The target was uL18, a protein of the large ribosomal subunit. Its site comprised several beta strands, their adjoining loops and a little helix, with aromatic side chains lying among charged ones.

Target sequence: MAAKRLTGRLRRKRRVRQKVQGTEGRPRLTVYRSLNHIYAQVINDRTGQTLAAASTLSKELQGKLKATGNSGAAQAVGELVAQKALERGIKKVVFDRNGFLYHGRIKKLAEAARQKGLEF

Starting antibody Fv: VH: EVQLVQSGAEVKKPGASVKVSCKASGYTFTDNGMHWVRQAPGQGLEWIGGIIPANGRTFYRRKFQGRVTMTADTSTSTVYMELSSLRSEDTAVYYCARTGDKSPFSLAYWGQGTLVTVSS VL: DVQVTQSPSSLSASVGDRVTITCRSSQSFDPDFVPHLISWYLHKPGKAPQLLIYEASNRASGVPDRFSGSGSGTDFTLTISSLQPEDFATYYCQQFNNHRITFGQGTKVEIK

Modelled complex:
Amino acid sequence: MAAKRLTGRLRRKRRVRQKVQGTEGRPRLTVYRSLNHIYAQVINDRTGQTLAAASTLSKELQGKLKATGNSGAAQAVGELVAQKALERGIKKVVFDRNGFLYHGRIKKLAEAARQKGLEF
Amino acid sequence: EVQLVQSGAEVKKPGASVKVSCKASGYTFTDNGMHWVRQAPGQGLEWIGGIIPANGRTFYRRKFQGRVTMTADTSTSTVYMELSSLRSEDTAVYYCARTGDKSPFSLAYWGQGTLVTVSS
Amino acid sequence: DVQVTQSPSSLSASVGDRVTITCRSSQSFDPDFVPHLISWYLHKPGKAPQLLIYEASNRASGVPDRFSGSGSGTDFTLTISSLQPEDFATYYCQQFNNHRITFGQGTKVEIK
Repeated sequence: MAAKRLTGRLRRKRRVRQKVQGTEGRPRLTVYRSLNHIYAQVINDRTGQTLAAASTLSKELQGKLKATGNSGAAQAVGELVAQKALERGIKKVVFDRNGFLYHGRIKKLAEAARQKGLEF
Repeated sequence: EVQLVQSGAEVKKPGASVKVSCKASGYTFTDNGMHWVRQAPGQGLEWIGGIIPANGRTFYRRKFQGRVTMTADTSTSTVYMELSSLRSEDTAVYYCARTGDKSPFSLAYWGQGTLVTVSS
Repeated sequence: DVQVTQSPSSLSASVGDRVTITCRSSQSFDPDFVPHLISWYLHKPGKAPQLLIYEASNRASGVPDRFSGSGSGTDFTLTISSLQPEDFATYYCQQFNNHRITFGQGTKVEIK
């Protein structure tokens, strides 16, 4: 944690907002996790519209996952959301981990989405 | 044990502002989102907005956009909601609520509520 | 903002009755999996709301098994299999999408 400077709280707050800020023509890939599930959406922040979505509850993954709370499930969700985004002509996104650490299931999902062809 | 302790009741005149605090304890403050929900007399629950303490991002219900500001102070584990240009219809009990450990989509822990009365 | 509509707005019931409350979203927020982002709450005057059901069908910690949630598409239900004296309250459904929360208008369950 950085030492307090001029107004350390205000400086940290500004920095955090800048790091997650997306651009107009580049939608946001955002990830949520719960105890037993992981969810991903690709969102146009200007309109609030969801352009693609996938989760461990997606019909395309029914019967294909042994468990929904692990890295394998996260990989499957990352692949699926990337596939759906690419089918709609979306290749470049801004990744938003919503304050979760880039580790474990979040990281696995992101790596799978990149490997499938999303750029971020 | 997770606890959310809110500041005390407030009486305000129309046109003023109010700032309600919500001090969190019993968990890692930056792990969960915090939301504000109000209930006016005889009315249902109304979501005002939320904040992600880990990065300071806020999301406001459209009708409150421009009148509400939410902030988080990680050094004191406290979130604040400030509502400006108060009207009589803003008279309500205001709750802070934290997302659940098993699901970020629900509000599992609630503060005791803060009555804000707006009268001439 | 998207509307979430509950029905009925109120009902009268006796202890032991089976009670069903419905919640309908005015439109899908996510064409592929919206149904699982619904929560249910119990609210009594003078107390904070209490989470009952999260992600459509999971009981929150400490919630008795007489409460159950189900649903798909835009239609969701909360069922109380055998109403108890402590269950007379107002019930709210809640939808989540993209960090935003919408509550239904509530269903008041009153003693007959």

Residues were numbered sequentially along each chain, without an antibody numbering scheme. All structures and binding outcomes were computed predictions, not measurements. Each step was compared with the baseline, the best design up to that point.

Heavy-chain Pro104Arg + light-chain Phe96Asn ranked far worse than the start. In CDR-H3 the proline had rested against target Arg33 and Ser34, while the CDR-L3 phenylalanine had met target Tyr32. The variant could not be placed reliably. A positive charge near Arg33 and the loss of aromatic packing were both plausible causes.

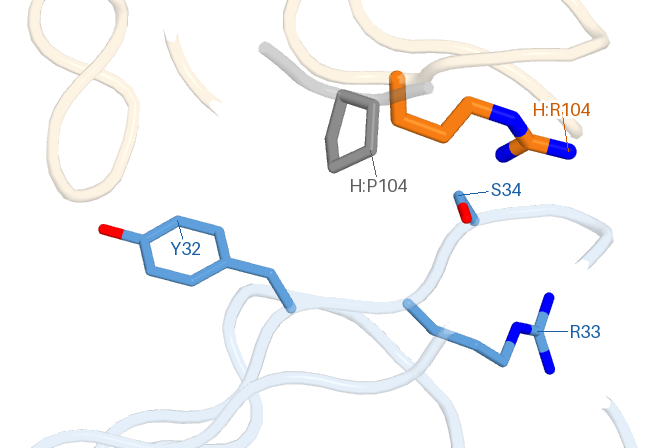
Heavy-chain Pro104Arg, with the old side chain in gray, the new in orange, and target Tyr32, Arg33 and Ser34 in blue. Each close-up shows one of several predicted models, with close polar atoms joined by dashes; some don't hold up in repeat predictions, and the text doesn't count them.

Heavy-chain Phe105Tyr + light-chain Phe33Gln + light-chain Asn98Met was predicted to be very harmful. Phe105 had contacted target Tyr32 and Tyr39, and Phe33, in CDR-L1, target Ala53. Light-chain Asn98 had hydrogen-bonded to target Arg28 and leaned on Ile43. No trustworthy binding geometry emerged, so the damage could not be assigned.

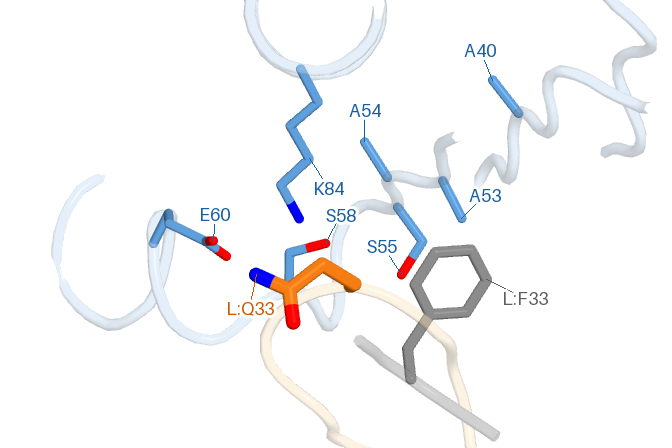
Light-chain Phe33Gln, laid onto the earlier pose, near target Ala53, Ala54 and Ser55.

With heavy-chain Asn32His + light-chain His99Asn, predicted affinity rose sharply, and the pair entered the baseline. The CDR-H1 position made no lasting contact in either form. In CDR-L3, histidine had packed against target Tyr32 and Asn98 and hydrogen-bonded to the latter. Asparagine kept that bond and the Tyr32 packing, and added hydrogen bonds to Tyr32, including one through its own backbone. The binder shifted, bringing light-chain Asp32 against target Lys59. The smaller amide probably fitted this polar spot better, although it was not tested alone.

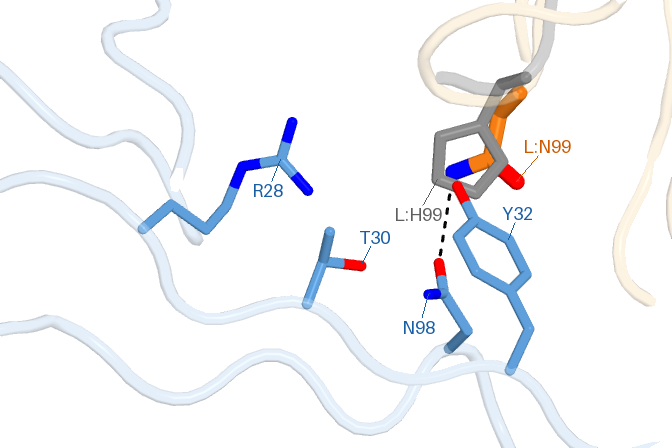
Light-chain His99Asn among target Arg28, Thr30, Tyr32 and Asn98.

Heavy-chain Asn55Phe + light-chain Asn99Ile was predicted to destabilize the complex greatly. The CDR-H2 asparagine had only grazed the target, whereas phenylalanine reached target Arg33 and Phe100. Isoleucine still touched target Tyr32 but lost the hydrogen bonds to it and to target Asn98. As the binder moved, light-chain Asn97 gained bonds to target Gly48 and Thr50, but heavy-chain Phe105 left target Tyr32. The new contacts apparently could not replace the old network.

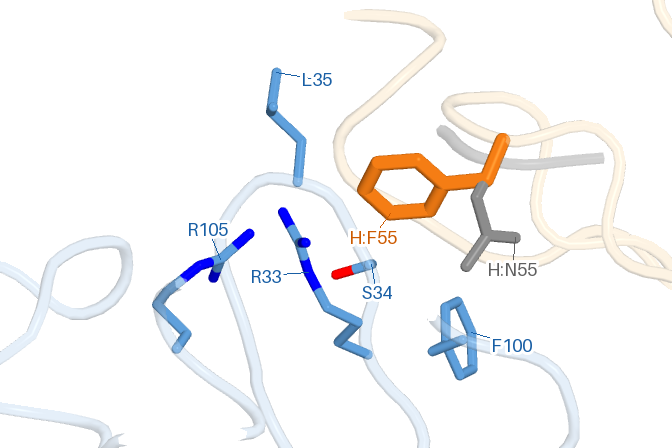
Heavy-chain Asn55Phe near target Arg33 and Phe100, with the old binder laid onto the new pose.

The next step, heavy-chain Ala54Glu + heavy-chain Asn55Asp + light-chain His36Gly, ranked better and was carried forward. Glu54 retained alanine's contact with target Gly99 and added a salt bridge to Arg97, while position 55 stayed peripheral. In CDR-L1, glycine gave up histidine's hydrogen bond to target Ser55 and most of its packing against Tyr39 and Leu57, but light-chain Phe33 gained contact with target Ala54 and Ser55. Either a more acidic CDR-H2 facing a basic patch or a better-seated CDR-L1 could have contributed.

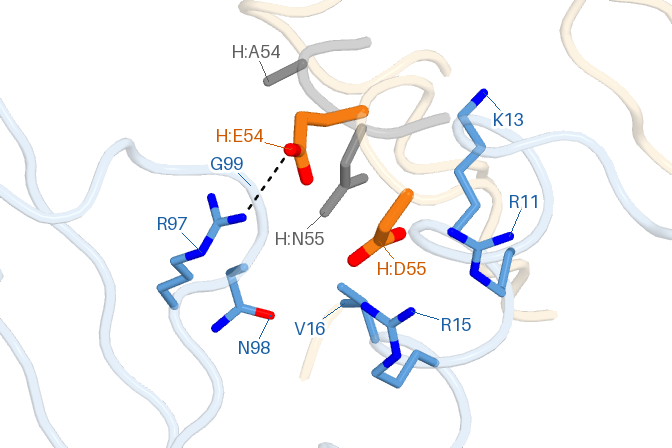
Heavy-chain Ala54Glu + Asn55Asp near target Arg15, Arg97 and Gly99.

Light-chain Asp32Asn + Asn98Asp left predicted affinity about level and was not adopted. Asp32 had held target Lys59 through a salt bridge and a bond to its backbone, while sitting near the like-charged Glu60; asparagine merely brushed this region. At light-chain position 98, aspartate turned the hydrogen bond with target Arg28 into a salt bridge but lay close to target Asp45. Attraction and repulsion may have balanced out.

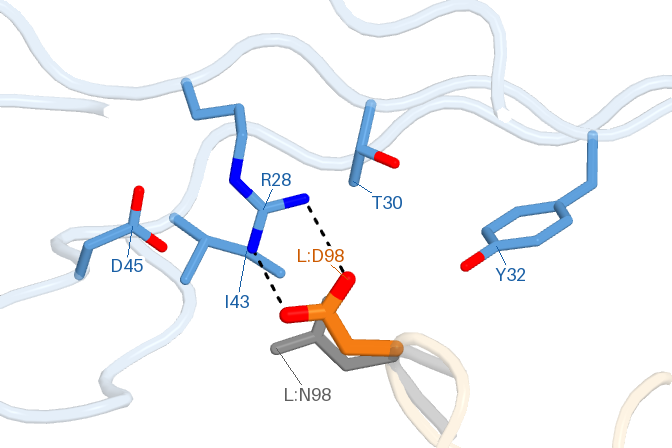
Light-chain Asn98Asp beside target Arg28, Ile43 and Asp45.

Light-chain Phe33Met + Asn97His was predicted to be helpful and became the new baseline. Methionine preserved the ring's contacts with target Tyr39, Gln41 and Ser55 but dropped Ala53 and Ala54. Position 97 remained marginal near target Gln41, and light-chain Asp32 gained packing against target Ser58. A flexible side chain may have let CDR-L1 settle, but the contacts did not clearly explain the gain.

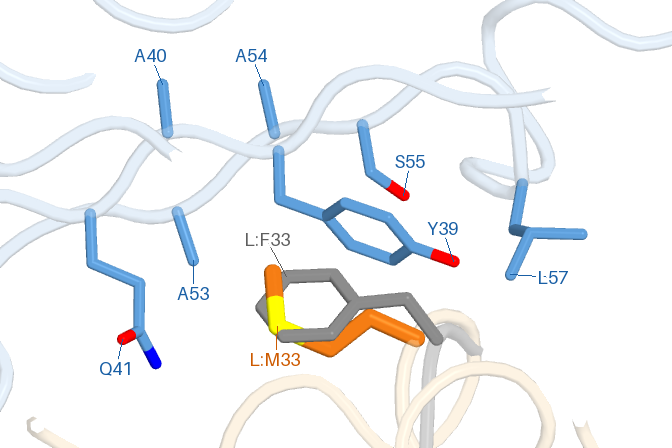
Light-chain Phe33Met with target Tyr39, Gln41 and Ser55.

With heavy-chain Ile52Arg + heavy-chain Pro104Leu + light-chain Asp32Tyr, predicted affinity fell steeply. Arginine kept isoleucine's contact with target Asn98, bonded to its backbone and reached Phe100. Leucine exchanged proline's contacts with target Arg33, Ser34 and Phe100 for target Tyr32. The new tyrosine lay against target Ser58 and Lys59 without aspartate's polar bonds. The binder also moved, pulling heavy-chain Glu54 from target Arg97 and Gly99 and heavy-chain Arg57 from target Val20, so the bulkier side chains seemed to disturb the overall fit.

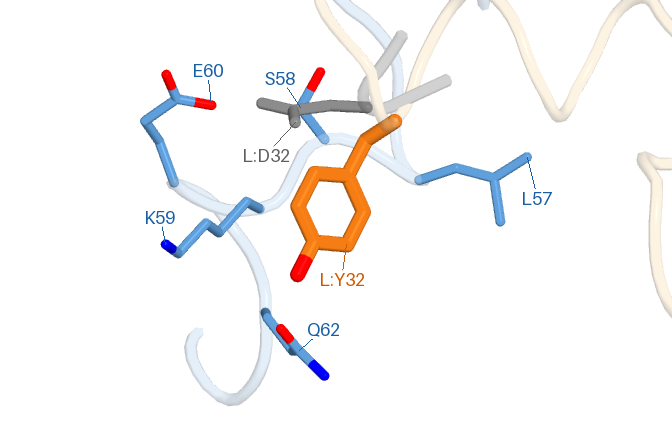
Light-chain Asp32Tyr beside target Ser58, Lys59 and Glu60.

Heavy-chain Arg57Phe + light-chain Asp32Leu ranked far below the baseline. Arg57, in CDR-H2, had touched target Val20 and paired with Asp96, while light-chain Asp32 had paired with target Lys59. The variant's placement was uncertain, but neither hydrophobic replacement could form a salt bridge. Because the aspartate's charge had been removed earlier without net cost, the arginine was perhaps the greater loss.

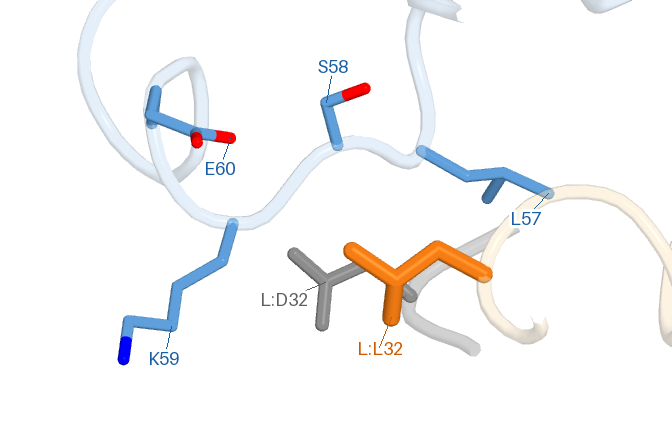
Light-chain Asp32Leu near target Leu57, Ser58, Lys59 and Glu60.

Heavy-chain Glu54Ser + Ser103Asn was predicted to be harmless but no improvement, and the baseline stood. Serine at position 54 lost the salt bridge to target Arg97 and scarcely reached Gly99. Position 103, in CDR-H3, only skimmed target Ser34 with either side chain. The result suggested that the Arg97 bridge was dispensable, as exposed ion pairs often are when water competes for both partners.

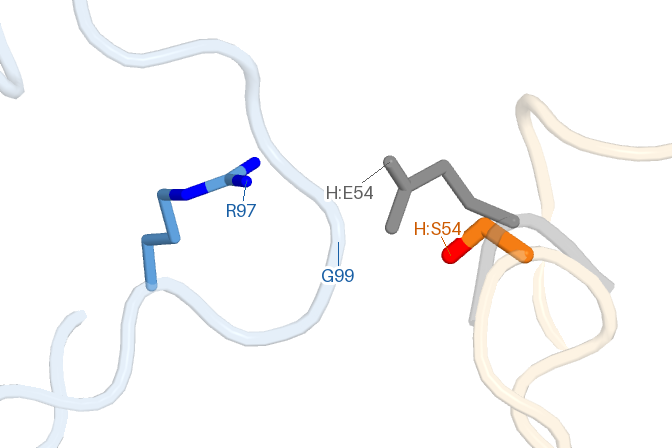
Heavy-chain Glu54Ser beside target Arg97 and Gly99.

For light-chain Phe29Gln + Phe96Ile, the prediction was a strongly destabilized complex. The rings had rested on target Thr50 and Tyr32, respectively, and no dependable pose showed their replacements. Both polar and aliphatic substitutions at light-chain position 96 had now accompanied large losses, suggesting that target Tyr32 preferred an aromatic partner there, though neither was made alone.

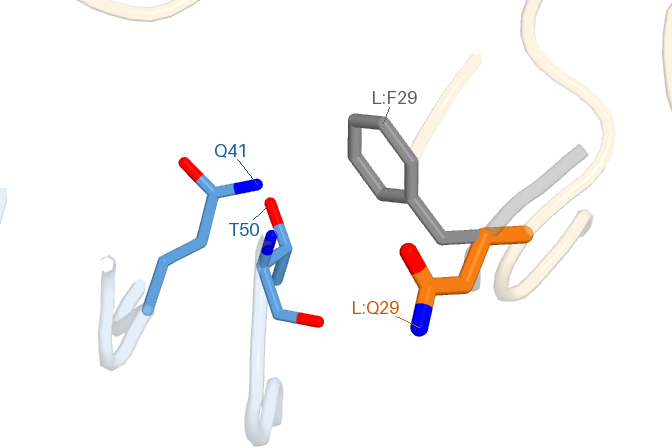
Light-chain Phe29Gln, laid onto the earlier pose, near target Gln41 and Thr50.

Light-chain Asp30Asn + Asn98Tyr ranked much worse. In CDR-L1, asparagine loosened the contact that aspartate had made with target Ala53. Tyrosine kept the interactions with target Arg28 and Ile43 and added a hydrogen bond to Asp45 and packing against Gly48. However, the binder shifted: heavy-chain Ile52 and light-chain Asn99 lost their hold on target Asn98, and light-chain Met33 left target Gln41. The large ring may have won its contacts by displacing its neighbors.

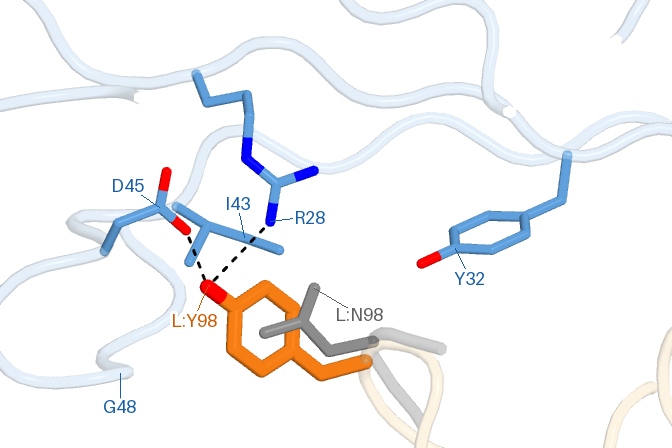
Light-chain Asn98Tyr among target Arg28, Ile43, Asp45 and Gly48.

Heavy-chain Pro104Asn + light-chain Asp30Arg was predicted to be severely harmful. Proline had nestled against target Arg33, Ser34 and Phe100, and aspartate against target Ala53; the new complex was too uncertain to interpret. Arginine, leucine and asparagine at heavy-chain position 104 had each come with a steep drop, always alongside other substitutions. Proline's rigid ring may have held CDR-H3 in a shape that matched the target.

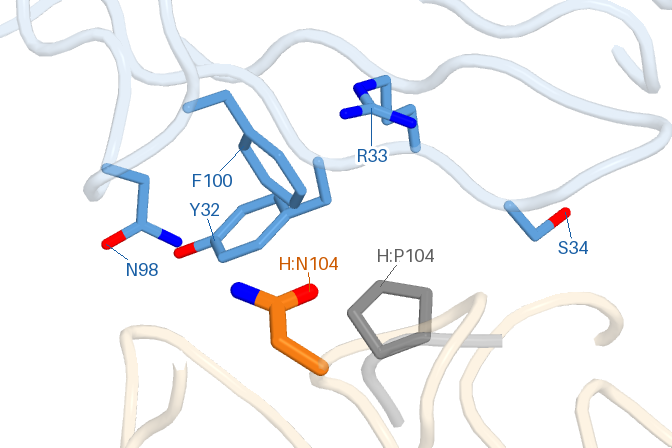
Heavy-chain Pro104Asn near target Arg33, Ser34 and Phe100.

After heavy-chain Lys102Asp + Ser106Phe, predicted affinity fell sharply. Aspartate still touched target Leu35 but lacked lysine's backbone-to-backbone hydrogen bond with it. Position 106 had no stable target contact before or after. Elsewhere, heavy-chain Ile52, Glu54 and Pro104 lost packing against target Asn98, Gly99 and Arg33, respectively, hinting that a reshaped CDR-H3 had loosened this side of the interface.

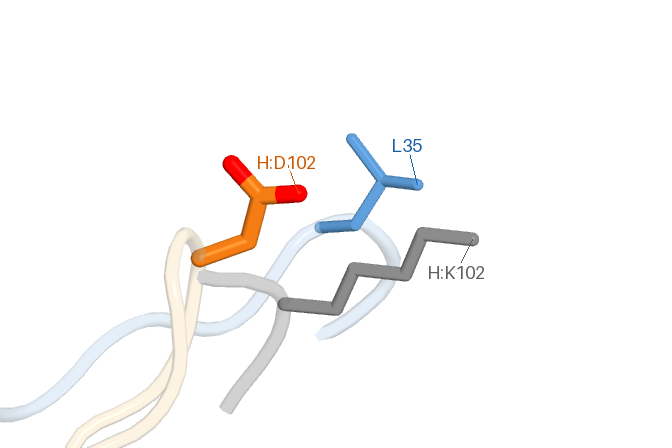
Heavy-chain Lys102Asp beside target Leu35, with the old binder laid onto the new pose.

The best design overall carried heavy-chain Asn32His + Ala54Glu + Asn55Asp and light-chain Phe33Met + His36Gly + Asn97His + His99Asn. It ranked far better than the start, and its interface was predicted with confidence.

Final antibody Fv: VH: EVQLVQSGAEVKKPGASVKVSCKASGYTFTDHGMHWVRQAPGQGLEWIGGIIPEDGRTFYRRKFQGRVTMTADTSTSTVYMELSSLRSEDTAVYYCARTGDKSPFSLAYWGQGTLVTVSS VL: DVQVTQSPSSLSASVGDRVTITCRSSQSFDPDMVPGLISWYLHKPGKAPQLLIYEASNRASGVPDRFSGSGSGTDFTLTISSLQPEDFATYYCQQFHNNRITFGQGTKVEIK

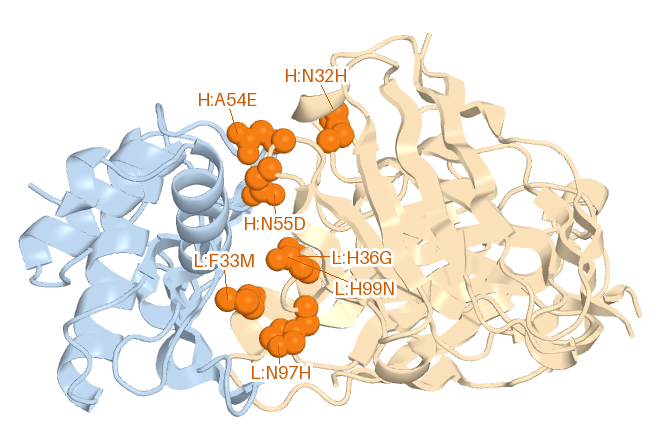
The whole final complex, with the target in pale blue, the binder in pale orange and the side chains that differ from the start as orange spheres.

The predictions favored a binder built around target Tyr32, with phenylalanines at heavy-chain 105 and light-chain 96 for packing and a small amide at light-chain 99 for hydrogen bonds to target Tyr32 and Asn98. On the heavy-chain side, they favored proline at 104, arginine at 57 facing target Asp96, and a backbone bond from 102 to target Leu35, whereas the charge at 54 appeared optional. On the light-chain side, they favored a compact polar residue at 98 beside target Arg28, aspartate or asparagine at 32 near target Lys59, methionine at 33 against target Tyr39, and a ring at 29 on target Thr50. They disfavored replacing the proline, removing the central rings, crowding CDR-H3, and trading polar contacts for bulky or hydrophobic side chains. Since substitutions always came in groups, each of these preferences remained an inference.